Antibody Fv mutants against a Haladaptatus DUF7344 domain-containing protein

Target, a DUF7344 domain-containing protein from Haladaptatus: MSSDSTDLPRTGTNSIGSDDLDTLMELLADHRRRYALYYLRKQESEVEIDELASRIAEWDSDDRERILTELRHKHLPKMEEVGIIERDGDEVRREDTNDPIDRYLDIAGEVEKLP

Starting Fv, numbered sequentially along each chain: VH: EVQLVQSGPELKKPGASVKVSCKASGYTFTKYFINWVRQAPGQGLEWMGWIDTKKGKPTYADDFKGRFVFSLDTSVSTAYLQISSLKAEDTAVYYCERENGGGNWGQGTLVTVSS VL: DIQVTQSPSSLSASVGDRVTITCITSTDVSDLINWYQQKPGKVPKLLISGADDLQPGVPSRFSGSGSGTDFTLTISSLQPEDVATYYCLQLSSDISTFGQGTKVEIK

A model of the two together, with the target as the first chain:
Amino acid sequence: MSSDSTDLPRTGTNSIGSDDLDTLMELLADHRRRYALYYLRKQESEVEIDELASRIAEWDSDDRERILTELRHKHLPKMEEVGIIERDGDEVRREDTNDPIDRYLDIAGEVEKLP
Amino acid sequence: EVQLVQSGPELKKPGASVKVSCKASGYTFTKYFINWVRQAPGQGLEWMGWIDTKKGKPTYADDFKGRFVFSLDTSVSTAYLQISSLKAEDTAVYYCERENGGGNWGQGTLVTVSS
Amino acid sequence: DIQVTQSPSSLSASVGDRVTITCITSTDVSDLINWYQQKPGKVPKLLISGADDLQPGVPSRFSGSGSGTDFTLTISSLQPEDVATYYCLQLSSDISTFGQGTKVEIK
């Protein structure tokens, strides 16, 4: 209980600490993972992976099919492992967490000039 | 603990059919696709395709379009591989594997086709 | 389907040797390559995902590298328990493809 922090991300029931922040920063170090989170945080329901790839392609210079395969096999597994998303077949949603990930995304989005 | 338990070995004659089962436990079955992989005796691994466990939609590699059919029974968390019009060259071990590659393989099912 | 070519098809090396296995794809697959180990009589085991992400519990002597079309699995110091066949798998499309495999033996 003693390591909880309202200013830092909190994955599941784990205490907030430097390891949790390191994990979040590693996750955010990839622009397609950031783009996915920019979109997903605005959604109230599950999103098809196919739709997510299309939305990310609006912000990226690579083709949609490459983004789709990267999401499926690289990004979504990493994001699910840390508990930031939940996957249901070919749908995905942002996990409802009480952490400041949105603060980091707000800053990153402002710097990248994305929503 | 995630487990994939496959049905036992099969001895069949050419022209017959076989149905291999893959029963999943330790997770929500519809969350992840199931891959099927073939390995003929003394040969390498061949990716056969996958099935969307939520929608029941299969995807097959080119060499496996036709006599190979993936199906599901979600009420018992089980994926099936059916092979019709068996040929001697279908003799192989058939594996199921949970999508996301986390090392969750079934134990394999040996199908032997001989006259 | 994307073609995947491994080399060599087999190799024999001494304990302690550095072993390098290569995997070349017919098209750019970004870093969407997995490496699997299959010991005799066993089911395949995932060693490395995403070209260079070592799986939990896999010894640090295993490493992966590459991007695009050329990929390498390296065993920095071969051990007796590393006798196995190694496979790469491309995941760049709806249809995945294994390489032919590389059989590694001890001299």

All structures and outcomes here came from computational prediction, and none was measured in an assay.

Relative to the starting baseline, VL Ser92Tyr weakened the predicted interaction. This CDR-L3 serine had made a backbone hydrogen bond to target Thr69, and the mutant could not be placed reliably on the target. The ring may have been too bulky so close to the helix.

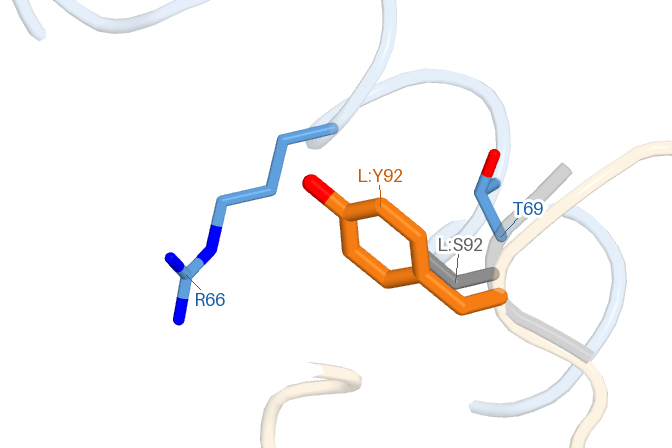
VL Ser92Tyr near target Arg66 and Thr69, with the old side chain gray, the new one orange and target residues blue. Dashes in these pictures mark polar contacts in a single prediction; the text counts only contacts that most of the models share.

Next came VH Phe33Val/VL Ser30Val, which diminished predicted binding. VH Phe33 had rested against target Gly89, and VL Ser30 had hydrogen-bonded to target Glu70. The valines removed both ring and hydroxyl, but the modelled complex was too uncertain to show which loss mattered.

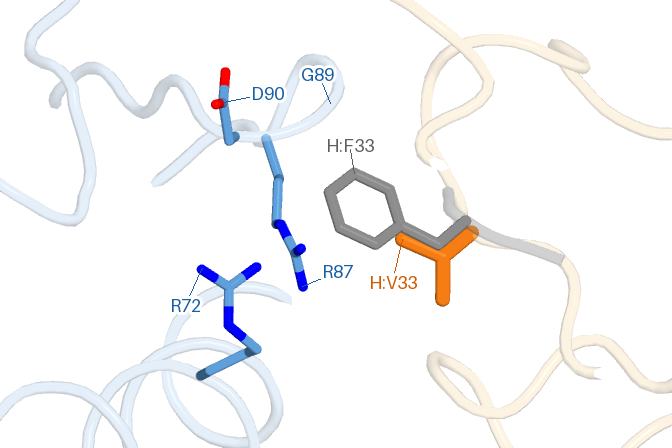
VH Phe33Val laid onto the earlier design's pose, near target Arg72, Arg87, Gly89 and Asp90.

Set against the baseline, VH Phe33Tyr/VL Asp53Gln/VL Leu91His was inferior in predicted binding. VL Asp53 had formed a salt bridge with target Lys78, which glutamine cannot do, and VL Leu91 had lain against target His73. No dependable binding mode emerged, and no single mutation could be blamed.

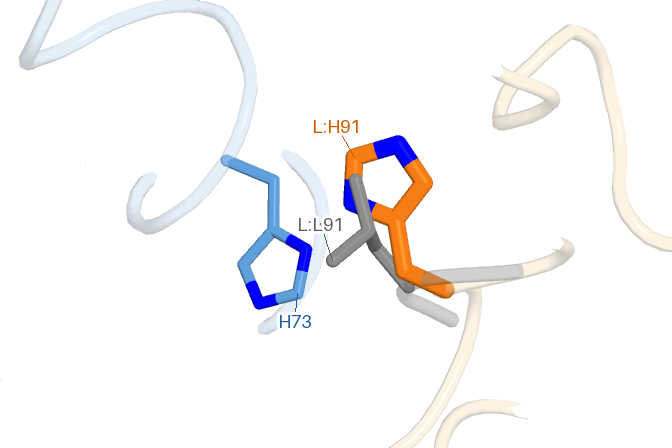
VL Leu91His beside target His73.

VL Asp31Phe made the predicted interaction neither stronger nor weaker. The CDR-L1 aspartate had paired with target Lys74 but sat near the like charge of target Glu70, whereas phenylalanine packed against both. Some contacts elsewhere shifted too. Better packing and less repulsion may have offset the lost salt bridge, and the mutation was not kept.

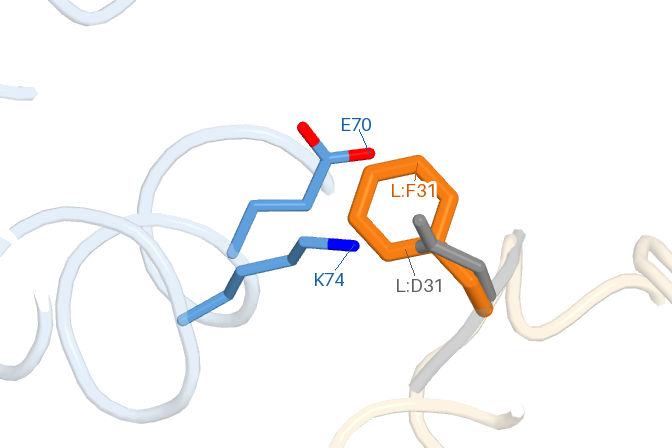
VL Asp31Phe beside target Glu70 and Lys74.

When VH Lys55Tyr/VL Ser92Gln was examined, predicted binding was diminished. VH Lys55 in CDR-H2 had made salt bridges to target Glu48 and Asp90. The mutant's placement was uncertain, and either the lost charge or the longer side chain at VL 92 could have been responsible.

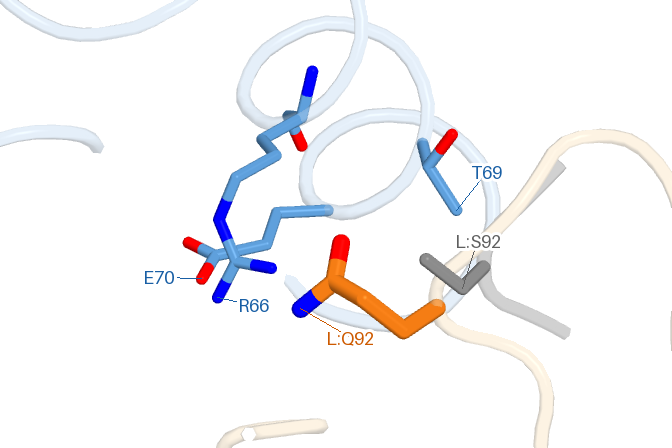
VL Ser92Gln near target Arg66, Thr69 and Glu70.

The VH Phe33Glu mutant was predicted to be an inferior binder to the baseline. Its contacts could not be resolved. Replacing the CDR-H1 ring beside target Gly89 with a carboxylate plausibly cost packing and brought a negative charge close to target Asp90.

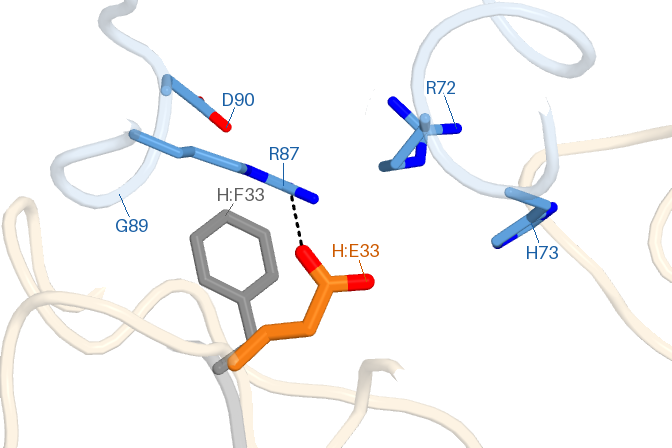
VH Phe33Glu among target Arg72, His73, Arg87, Gly89 and Asp90.

Relative to the baseline, VH Thr30Asp/VL Leu91Asp made the modelled interaction weaker. VH Thr30 had bonded to target Gly89 backbone to backbone, while VL Leu91 had packed against target His73. Putting a charge at that packing contact seemed the likelier cost, though there was no trustworthy pose to check.

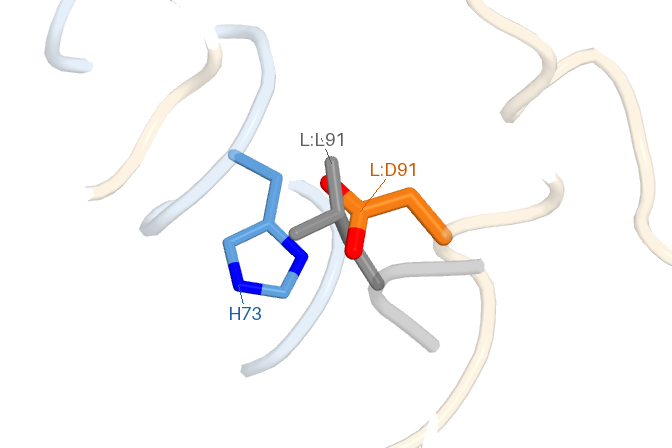
VL Leu91Asp beside target His73.

VH Phe33Tyr/VL Ser92Thr greatly enhanced predicted binding and became the baseline. Where phenylalanine had touched target Gly89, VH Tyr33 packed against target Arg72 and Asp90 and hydrogen-bonded to the latter. The backbone bond of VL 92 moved from target Thr69 to His73, and neighbouring VL Ser93 picked up target Glu65, Leu68 and Thr69. A ring with a hydroxyl suits an arginine and aspartate pair, but neither mutation was tested alone. The same tyrosine had appeared in the losing triple mutant, so the accompanying mutations evidently mattered.

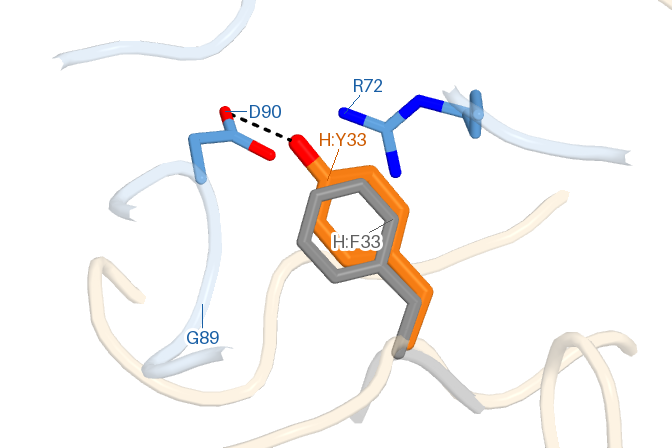
VH Phe33Tyr near target Arg72, Gly89 and Asp90.

Against this new baseline, VH Tyr32His was far inferior in predicted binding. The CDR-H1 tyrosine had both packed against and hydrogen-bonded to target Glu80, which histidine only grazed. The shorter side chain probably lacked the reach.

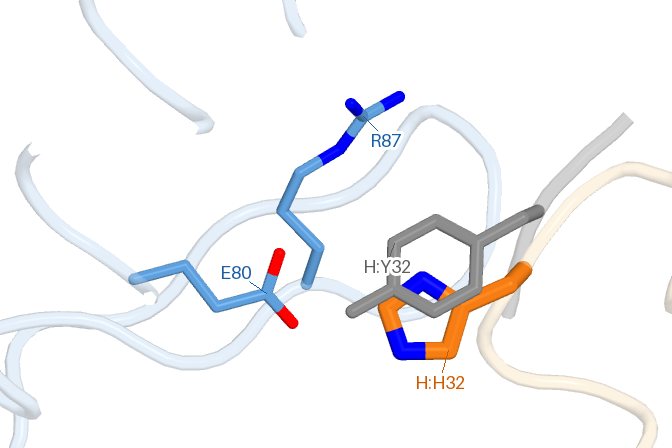
VH Tyr32His near target Glu80 and Arg87.

VH Tyr33Asp/VH Glu99Tyr made the predicted interaction much weaker. It removed the ring beside target Arg72 and Asp90, along with the CDR-H3 carboxylate that had bridged target Arg72 and Arg87. Either loss might explain why the mutant had no well-defined position on the target.

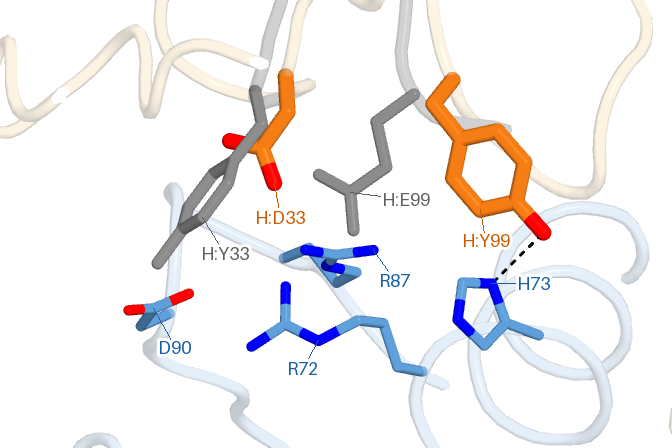
VH Tyr33Asp/VH Glu99Tyr near target Arg72, His73, Arg87 and Asp90.

With VH Asn100Trp/VH Gly102Lys/VL Val29Pro, predicted binding was enhanced, and all three mutations were carried forward. In CDR-H3, VH Trp100 kept the asparagine's hydrogen bond to the backbone of target Arg72 and spread its ring across target Arg72, Leu76, Pro77, Glu80 and Arg87. VH Lys102 formed a salt bridge to target Glu81, where glycine had made no lasting contact. VL 29 had no steady contact before or after. Nearby, VL Leu32 gained target His73, and VL Asp31 lost its bridge to target Lys74. The contacts pointed to the two VH mutations without separating them.

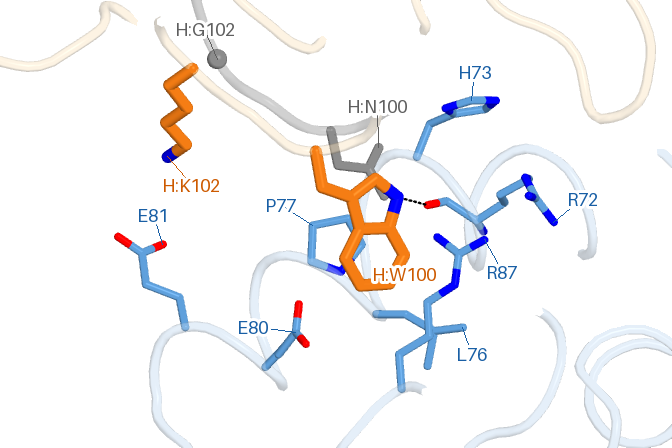
VH Asn100Trp/VH Gly102Lys near target Arg72, Leu76, Pro77, Glu80, Glu81 and Arg87.

The VH Glu99Trp/VH Trp100Gly/VL Thr92Gln mutant was far inferior to that baseline in computed binding. It gave up the acid facing target Arg72 and Arg87 and the ring at VH 100, and lengthened the residue bonded to target His73. No reliable complex was obtained, so a tryptophan one position earlier apparently did not compensate.

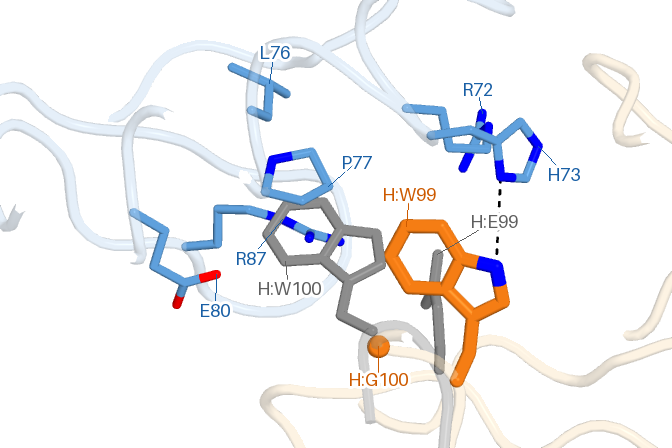
VH Glu99Trp/VH Trp100Gly near target Arg72, His73, Leu76, Pro77, Glu80 and Arg87.

Relative to the baseline, VH Glu99Asp/VL Thr92Arg made the predicted interaction much weaker. Aspartate may have fallen short of target Arg72 and Arg87, or arginine may have crowded the site near target His73. The mutant's geometry was too doubtful to tell.

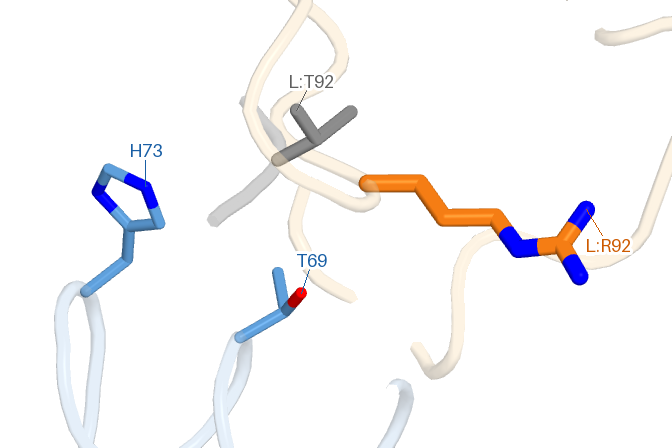
VL Thr92Arg near target Thr69 and His73.

VH Tyr32Gly/VH Lys55Ala was examined next, and predicted binding was sharply diminished. VH Tyr32 had engaged target Glu80 and Arg87, and VH Lys55 had paired with target Glu48. New contacts could not be assigned, but the earlier histidine mutant suggested that losing the tyrosine was a large part of the cost.

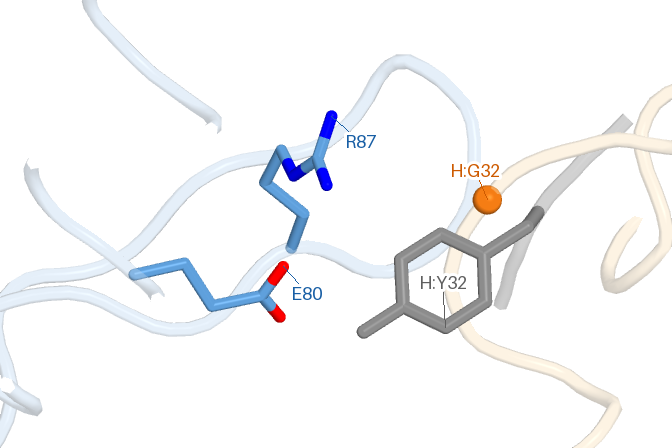
VH Tyr32Gly near target Glu80 and Arg87.

Set against the baseline, VL Leu32Val was superior in predicted binding and was kept. This CDR-L1 position packed against target Thr69, Glu70 and His73 with either side chain, so the contacts did not explain the gain.

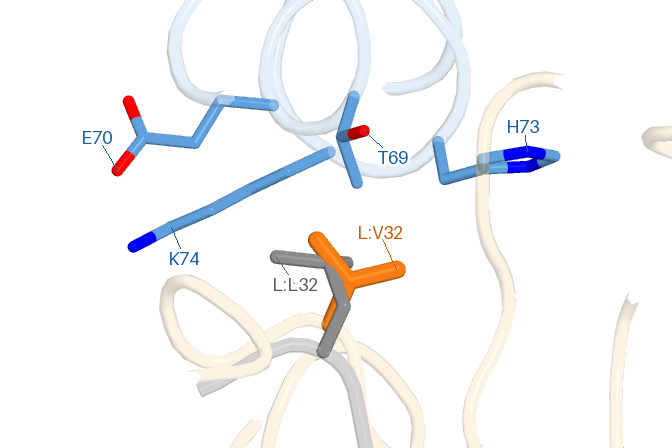
VL Leu32Val near target Thr69, Glu70, His73 and Lys74.

VH Trp100Tyr weakened the modelled interaction. Tyrosine still touched target Pro77 and made a hydrogen bond to target Glu80, but it lost the wider packing and the bond to the backbone of target Arg72. VL Ser30 also lost a hydrogen bond to target Arg66. This single mutation suggested that the larger indole ring fitted the patch better.

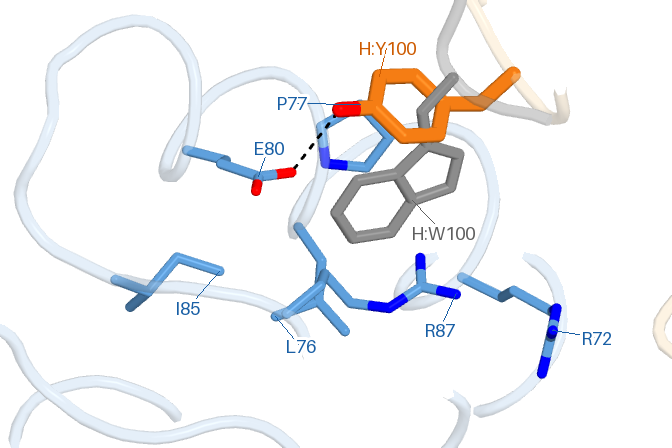
VH Trp100Tyr near target Arg72, Leu76, Pro77, Glu80, Ile85 and Arg87.

With VH Asp52Asn/VH Glu99Gln, predicted binding was diminished. In CDR-H2, VH Asn52 replaced a like-charge approach to target Asp90 with a hydrogen bond. However, VH Gln99 traded the salt bridges to target Arg72 and Arg87 for a hydrogen bond to the latter, and VH Tyr33 came away from target Arg72. The lost charge pairing probably outweighed any relief at VH 52.

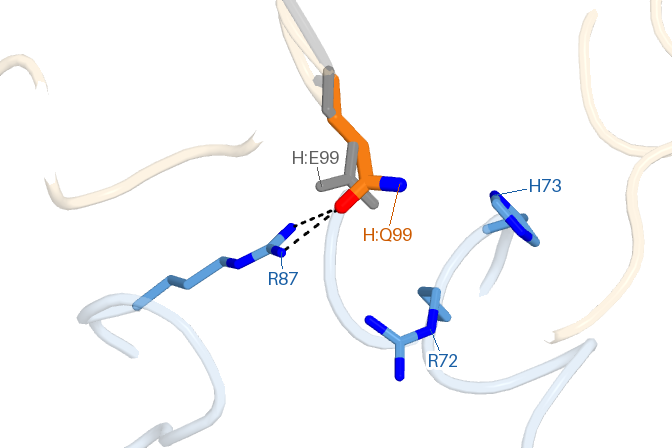
VH Glu99Gln near target Arg72, His73 and Arg87.

The best design carried VH Phe33Tyr/Asn100Trp/Gly102Lys and VL Val29Pro/Leu32Val/Ser92Thr. Its interface was modelled with confidence, and its predicted binding was far better than that of the starting Fv.

Best design: VH: EVQLVQSGPELKKPGASVKVSCKASGYTFTKYYINWVRQAPGQGLEWMGWIDTKKGKPTYADDFKGRFVFSLDTSVSTAYLQISSLKAEDTAVYYCEREWGKGNWGQGTLVTVSS VL: DIQVTQSPSSLSASVGDRVTITCITSTDPSDVINWYQQKPGKVPKLLISGADDLQPGVPSRFSGSGSGTDFTLTISSLQPEDVATYYCLQLTSDISTFGQGTKVEIK

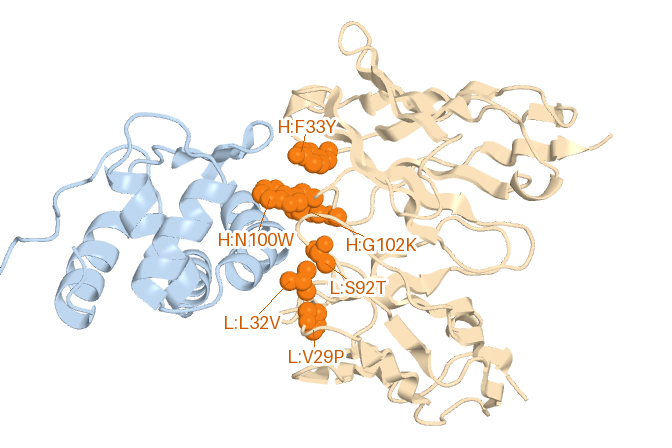
The final complex, with the target pale blue, the Fv pale orange and side chains that differ from the start as orange spheres.

Overall, the predictions favored VH aromatics that both packed and hydrogen-bonded: Tyr32 at target Glu80, Tyr33 at target Arg72 and Asp90, and Trp100 over the patch around target Leu76 and Pro77. They also favored complementary charges, chiefly VH Glu99 facing target Arg72 and Arg87. In the best design, VH Lys31, Lys54 and Lys102 met target acids, while VL Asp28, Asp31 and Asp53 met target Arg66, Lys74 and Lys78. Along the target helix around Thr69 and His73, the preferred combination was valine at VL 32, leucine at VL 91 and threonine at VL 92.

The predictions disfavored smaller rings at VH 32 or VH 100, an acid at VH 33 and a bulky residue at VL 92. Replacing VH Glu99 or VH Lys55, or making VL 91 polar, also went with weaker predicted binding, although those changes were only tested alongside others.